# A nanobody against Late control gene D protein

Our target was Late control gene D protein (GPD).

Target sequence: MQGSIERPLKVLTPQFGERLRVFNQAARTLQSMGIRLLRIAPAENLLEVSPQDGQRLQHKRLTEGYQRHATAGSTRYTVTFEGVTLEWREPISHNRPADYAGIDLTFH

Starting nanobody, numbered sequentially along the chain: QVQLVESGGGMVQPGGSLRLSCAASGFTVGDYLMSWVRRAPGKGPEWVSTILAGGDFTSYAESVEGRFTISRDNAKNTLYLQMNSLKPEDTALYYCAKIPFDDDDDGRIYWGQGTQVTVSS

The two are predicted to dock like this:
Amino acid sequence: MQGSIERPLKVLTPQFGERLRVFNQAARTLQSMGIRLLRIAPAENLLEVSPQDGQRLQHKRLTEGYQRHATAGSTRYTVTFEGVTLEWREPISHNRPADYAGIDLTFH
Amino acid sequence: QVQLVESGGGMVQPGGSLRLSCAASGFTVGDYLMSWVRRAPGKGPEWVSTILAGGDFTSYAESVEGRFTISRDNAKNTLYLQMNSLKPEDTALYYCAKIPFDDDDDGRIYWGQGTQVTVSS
């Protein structure tokens, strides 16, 4: 049984289709810039890049909304790039004294 | 003319497996971001899985991670969804979708007619 013969012209919802379109565009733009994607998460509107590429995009002022999120073994950084969240992680060990290694820094 | 035809659905018991196919014409599946989307009775559309153009980067909804595998065969211009360890909550009409990019596309998302998957004992 087929409920919609006009299937290709009717999005399931406009917001759902637009989210995927924005995600697709951002991913293609990053790839066209030579940036290697490490992980994709369309449901979370998120793309993971290397720390070097994330910092380079910030230096070129191509991102906004910089946030730093400390975790137990790394620092997670996020920015917005063309409507999508970019994320990268840097290990904490070379950037912190050893006495911070046991402290829970989940002040989110 | 862009066309997508889903097939491979059916009725299976919980724990069973199915392989869905999406035969494409009018474009090359490897050049586009392709997704599987499902609509269960009484629910809105739910994203299931995505494969990026040009590469083998894939992603899955948390509810299907580890059980479903998206893939494509560029020689047959066909997208696949291997579904293992099926559960009753996987019951839905499954669509494949061609997602547009940049201003050179007509801006439209194309879906097939869908293929029904029913998981019940």

Every structure and binding outcome here was predicted by computer, not measured.

## 1. Leu52Val

The first candidate carried Leu52Val, in the binder's CDR2 loop, and the model judged it less likely to bind than the starting design, our baseline. Leucine had rested against the target's Ile40. With valine, the nanobody could not be placed reliably, so we can only infer that the shorter side chain reached that hydrophobic surface poorly.

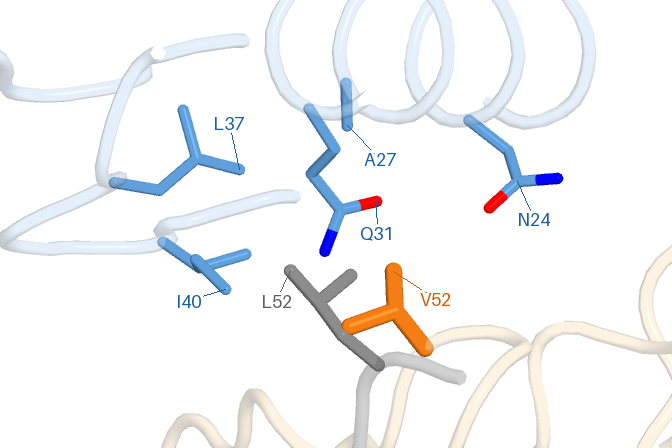
Leu52Val near target Ala27, Leu37 and Ile40, with the old side chain gray, the new one orange and target residues blue. Here and below, any dashes link polar atoms that lie close in one sampled model; some don't hold up in repeat predictions, and the text doesn't count them.

## 2. Phe57Leu

Further along CDR2, Phe57Leu made binding more likely, by the model, and became the baseline. Phenylalanine had lain against the target's Leu37 and Ile40. Leucine kept those partners and added the strand residues between them, Leu38 and Arg39, perhaps because it fitted there more easily than a rigid ring. Elsewhere, the binder's Asp103 gained a salt bridge to target Arg28.

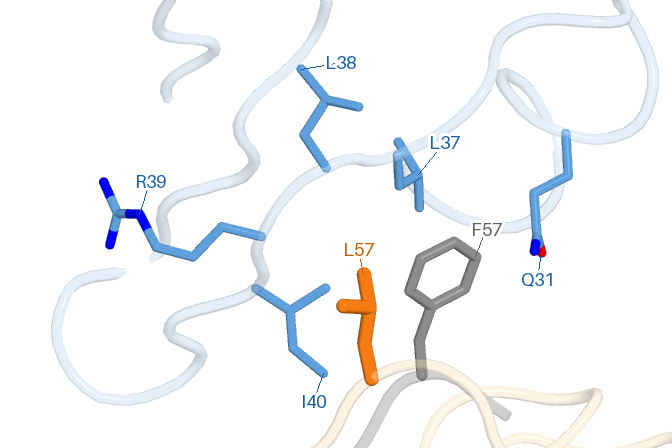
Phe57Leu beside target Leu37, Leu38, Arg39 and Ile40.

## 3. Ser59Glu

Next came Ser59Glu, also in CDR2, which lowered the predicted likelihood of binding. Serine had sat against the target's Ile40 and hydrogen-bonded to its backbone. Glutamate is longer, charged and unable to donate a hydrogen bond, any of which might have mattered, but the candidate gave no dependable structure to inspect.

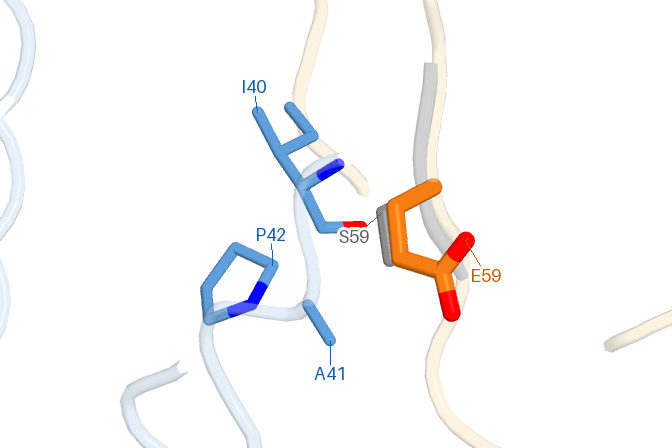
Ser59Glu laid onto the baseline pose, with target Ile40, Ala41 and Pro42.

## 4. Leu52Trp

With Leu52Trp, the model found the nanobody less likely to bind. In the baseline, leucine only grazed the target's Ala27, Gln31, Leu37 and Ile40. Tryptophan pressed against all of them, and the binder's Tyr95 picked up target Leu12. Notice that fuller contact came with a poorer prediction; the contacts alone did not explain why.

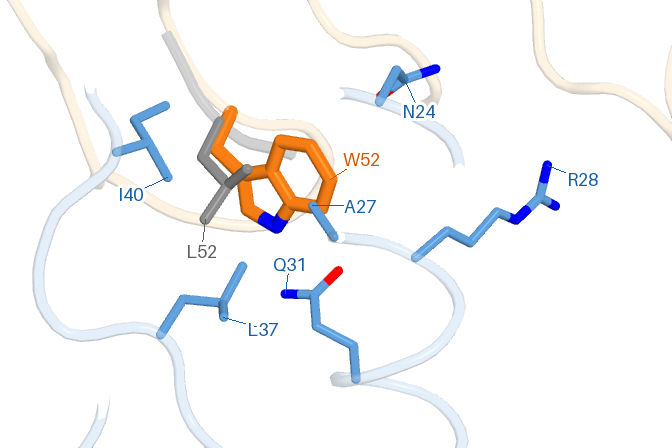
Leu52Trp among target Ala27, Gln31, Leu37 and Ile40.

## 5. Ser59Trp

Ser59Trp put the same large ring at another CDR2 position, and binding became far less likely in the model. Where serine had tucked against the backbone of target Ile40, tryptophan left the complex with no trustworthy arrangement. A plausible reading is that there was too little room beside the target's strand.

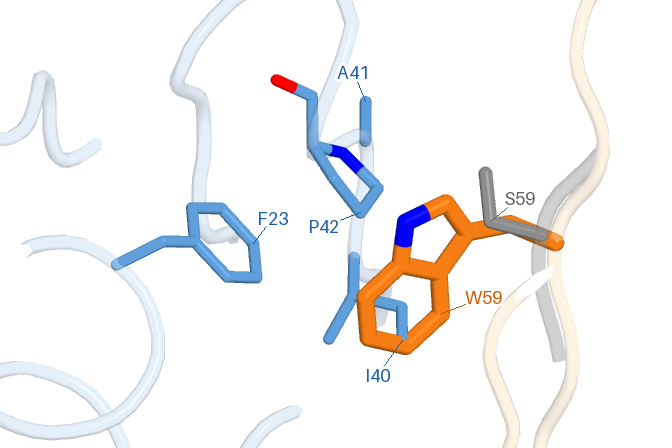
Ser59Trp superimposed on the baseline pose, near target Phe23, Ile40 and Pro42.

## 6. Pro100Ala

In CDR3, Pro100Ala left the modelled chance of binding about the same, and proline stayed. It had touched the target's Arg21 and made a backbone hydrogen bond to Asn24, whereas alanine held no lasting contact.

The nanobody also shifted. Its framework residues Pro45 and Trp47 formed backbone hydrogen bonds with target Leu12 and Lys10, while packing such as that of binder Val37 on target Phe16 disappeared. Gains and losses may have cancelled.

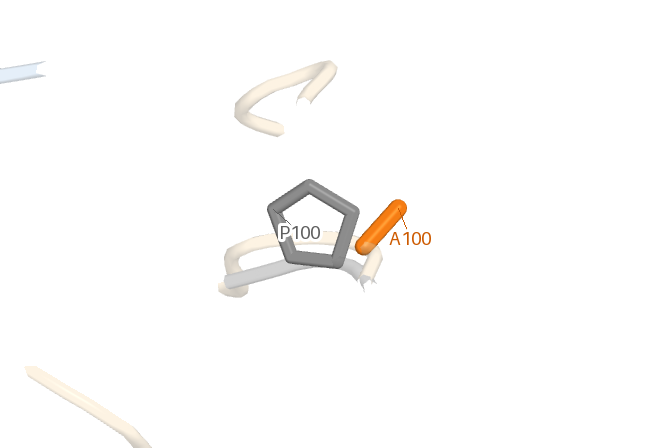
Pro100Ala, with the old binder laid onto the new pose and no target residue near enough to draw.

## 7. Ser59Ile

The Ser59Ile candidate was far less likely to bind than the baseline, by the model, which could not settle on a placement for it. Isoleucine might seem a natural partner for the target's Ile40. But it removed the hydroxyl that could bond to that residue's backbone and added a branch close to the binder's main chain, probably crowding the site.

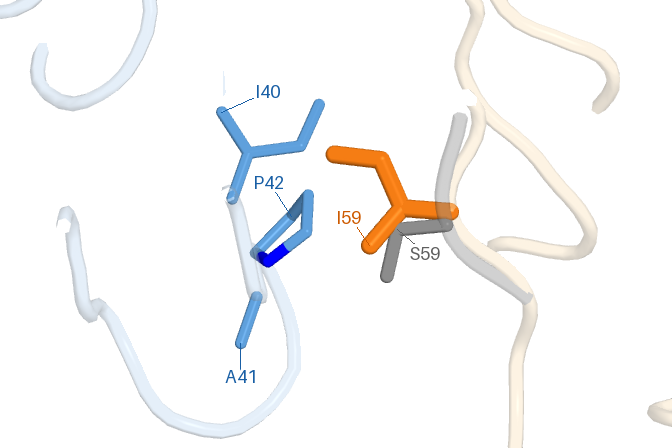
Ser59Ile set onto the baseline pose, beside target Ile40, Ala41 and Pro42.

## 8. Ser59Met

Ser59Met offered a flexible, unbranched side chain, and the predicted likelihood of binding fell sharply. Again, no reliable complex emerged to compare with serine's hold on target Ile40. Since charged, aromatic, branched and flexible replacements had all fared worse, their shared bulk or missing hydroxyl seemed the likeliest cause.

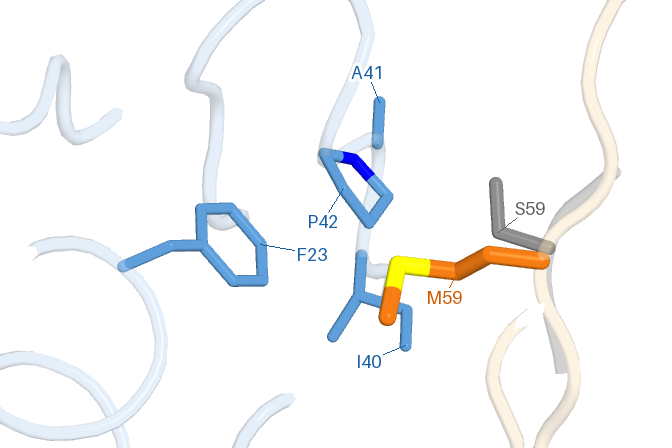
Ser59Met overlaid on the baseline pose, with target Phe23, Ile40 and Pro42.

## 9. Leu52Glu

Leu52Glu brought a charge into CDR2 and came out less likely to bind in the model. Glutamate traded leucine's light contacts for a hydrogen bond to target Gln31. However, the nanobody moved, its Asp103 lost the salt bridge to target Arg28, and its Trp111 left target Leu9. With valine and tryptophan also behind, this partly hydrophobic patch appeared to suit leucine's size and character.

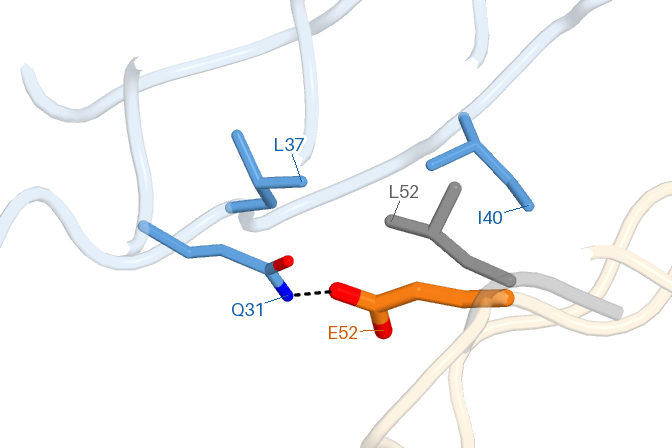
Leu52Glu near target Gln31, Leu37 and Ile40, with the old binder laid onto the new pose.

## 10. Phe101Asn

Back in CDR3, Phe101Asn made the nanobody far more likely to bind, by the model, and gave us a new baseline. Phenylalanine had leaned on the target's Arg28. Asparagine kept that contact and added a hydrogen bond to Asn24, a helical turn away. An amide, which can both donate and accept hydrogen bonds, probably suited this polar face better than a ring.

The pose adjusted too. Binder Leu52 and Ile99 settled against target Ala27 and Arg21, while binder Val37 and Leu57 released target Phe16 and Arg39.

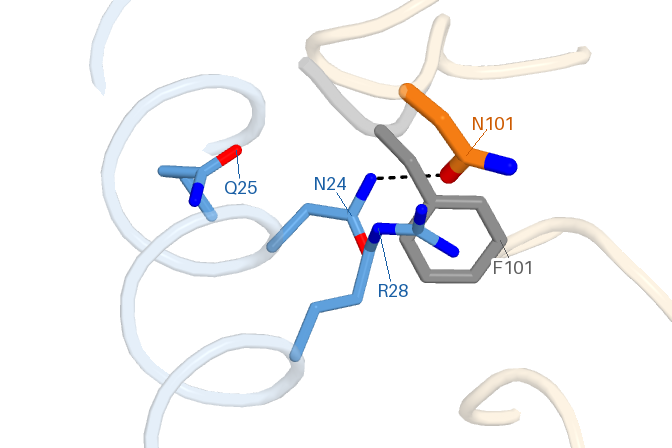
Phe101Asn beside target Asn24, Gln25 and Arg28.

## 11. Gly107Ala

Gly107Ala added a methyl group in CDR3 and made no real difference to the predicted chance of binding, so glycine remained. Both residues hydrogen-bonded to the target's Arg21 through their own backbone, which presumably explains why a small side chain was tolerated.

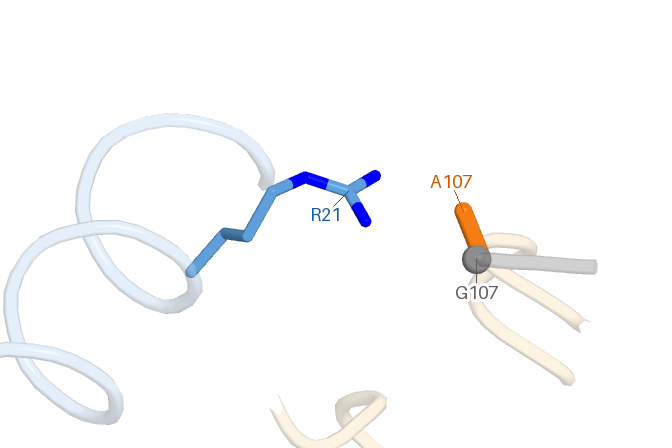
Gly107Ala next to target Arg21.

## 12. Ser59Ile

Ser59Ile returned on the newer baseline, and the model rated it far less likely to bind, with no convincing placement. By now serine lay against target Ile40 and Pro42 without its earlier hydrogen bond. Replacing it was still costly, which suggests that small size mattered in its own right.

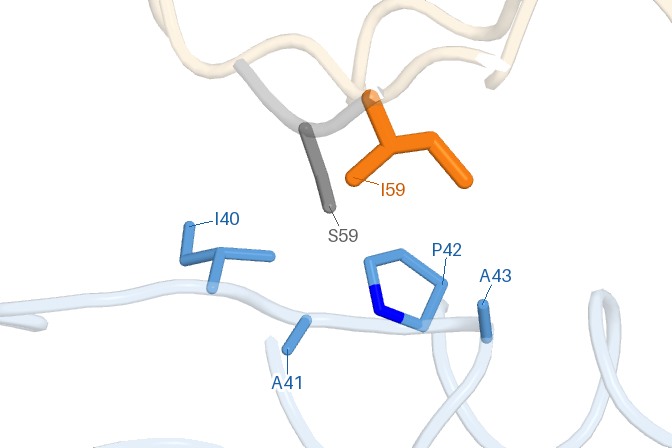
Ser59Ile with target Ile40, Ala41, Pro42 and Ala43.

## 13. Leu33Ser

In CDR1, Leu33Ser made predicted binding far less likely. Leucine had rested on the target's Asn24, and serine hydrogen-bonded to it instead. The nanobody shifted, gaining framework contacts with target Phe16, but its Thr50 and Ser59 came away from target Pro42 and its Leu52 from target Ala27. The new interactions apparently could not repay that lost packing.

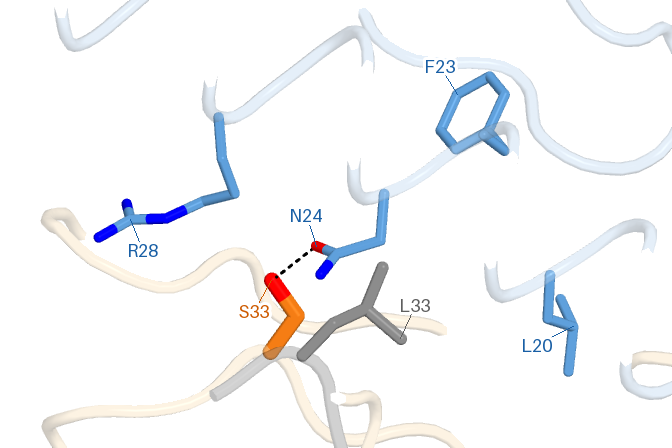
Leu33Ser among target Leu20, Phe23, Asn24 and Arg28.

## 14. Ile109Leu

The CDR3 change Ile109Leu left the nanobody about as likely to bind, by the model, and was not kept. Isoleucine had touched the target's Gly17 and Arg21, while leucine found no consistent partner. The backbone of binder Asp102 gained a hydrogen bond to target Gln25. Either that compensated, or the lost contacts had contributed little.

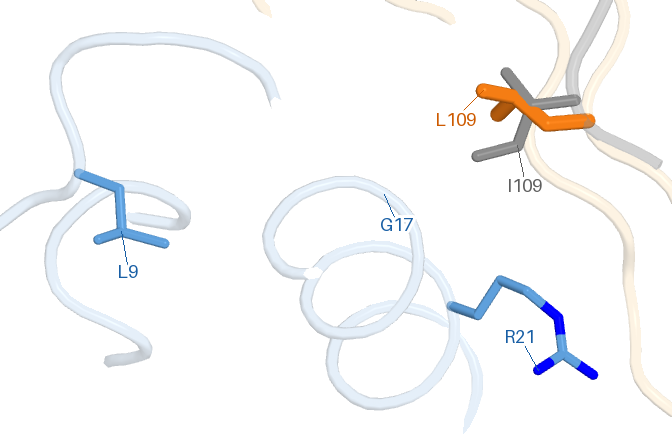
Ile109Leu near target Leu9, Gly17 and Arg21.

## 15. Asp105Glu

Asp105Glu lengthened an acidic side chain in CDR3, and the modelled likelihood of binding held steady, as did the baseline. Neither residue engaged the target in a sustained way, and the charge was conserved, so there was probably little to disturb.

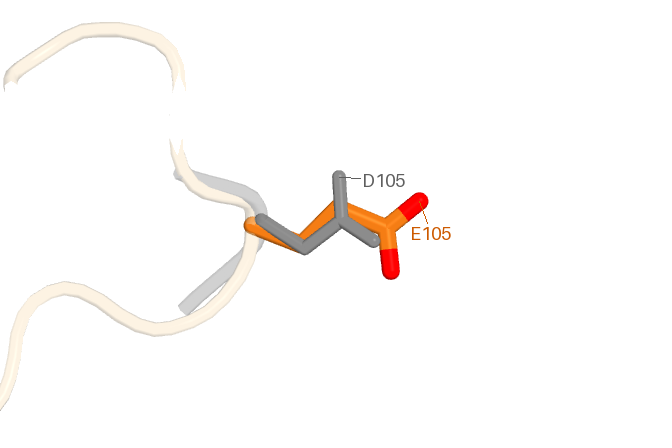
Asp105Glu, with no target residue close enough to show.

## 16. Gly55Thr

With Gly55Thr, in CDR2, the model found binding more likely, and this candidate became the baseline. Glycine had made no stable contact, and threonine only brushed the target's Gln31. Nearby, though, binder Leu57 gained contact with target Leu38. Threonine restricts the backbone more than glycine does, so it may have helped by steadying the loop.

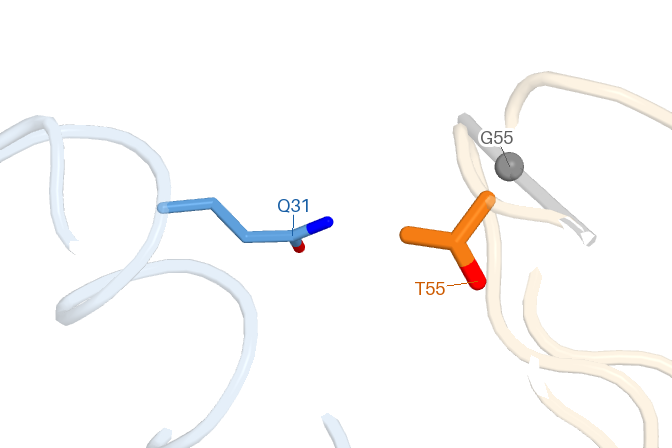
Gly55Thr beside target Gln31.

## 17. Leu33Ile

Leu33Ile moved a side-chain branch in CDR1, leaving the nanobody far less likely to bind according to the model. Leucine had contacted target Asn24; isoleucine reached Leu20 and Arg21 as well, but in a shifted pose. Despite new backbone hydrogen bonds elsewhere, binder Trp47 and Thr50 lost target Pro42, and binder Leu52 lost target Ala27. Serine here had brought similar losses, suggesting that leucine's shape helped set the nanobody's orientation.

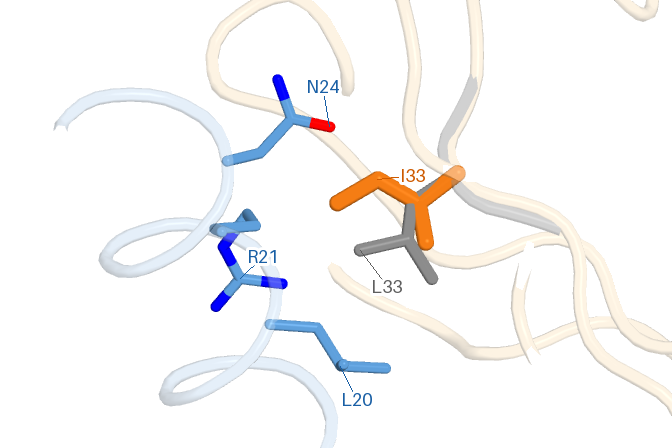
Leu33Ile with target Leu20, Arg21 and Asn24, the old binder laid onto the new pose.

## 18. Ile109Trp

After Ile109Trp, the predicted chance of binding was essentially unchanged, and isoleucine stayed. Tryptophan kept the contact with target Gly17 and extended to Leu20, but binder Gly107 lost its backbone hydrogen bond to target Arg21. That may have been an even trade at a forgiving position.

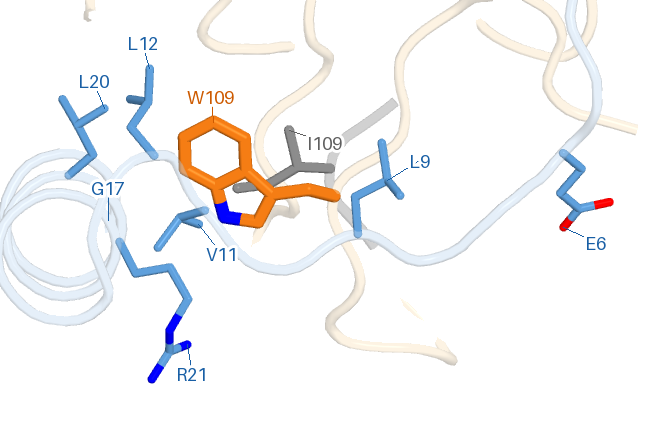
Ile109Trp among target Leu9, Gly17, Leu20 and Arg21.

## What this target wants from a binder

The best design carried Phe57Leu, Phe101Asn and Gly55Thr, and the model judged it far more likely to bind than the start, with a confidently predicted interface.

Final sequence: QVQLVESGGGMVQPGGSLRLSCAASGFTVGDYLMSWVRRAPGKGPEWVSTILAGTDLTSYAESVEGRFTISRDNAKNTLYLQMNSLKPEDTALYYCAKIPNDDDDDGRIYWGQGTQVTVSS

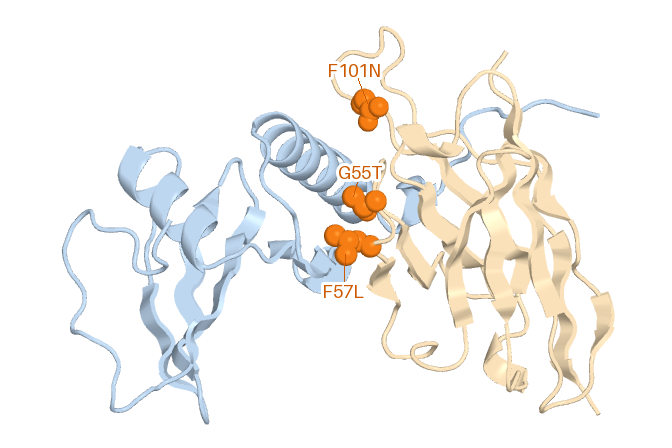
The final complex, with the target pale blue, the binder pale orange and side chains that differ from the start as orange spheres.

So what should we take away? Along the target's stretch from Leu37 to Ala43, the predictions favored close, mostly hydrophobic packing. The binder supplied it through leucines at 52 and 57 and a small serine at 59, with Trp47 and Thr50 against target Pro42. Threonine was preferred to glycine at 55, on the edge of the site.

Along the target's helix, they favored polar partners from CDR3: Asn101 for target Asn24, Asp103 for target Arg28, and backbone hydrogen bonds to target Arg21, Asn24 and Gln25. Binder Leu33 and Ile99 added packing, while positions 100, 105, 107 and 109 tolerated the changes tried.

Finally, the predictions argued against enlarging the binder's Ser59, replacing its Leu33, or making position 52 shorter, bulkier or acidic. An extra local contact was no guarantee of a better prediction, especially when the nanobody slid away from its packing on target Ala27 and Pro42.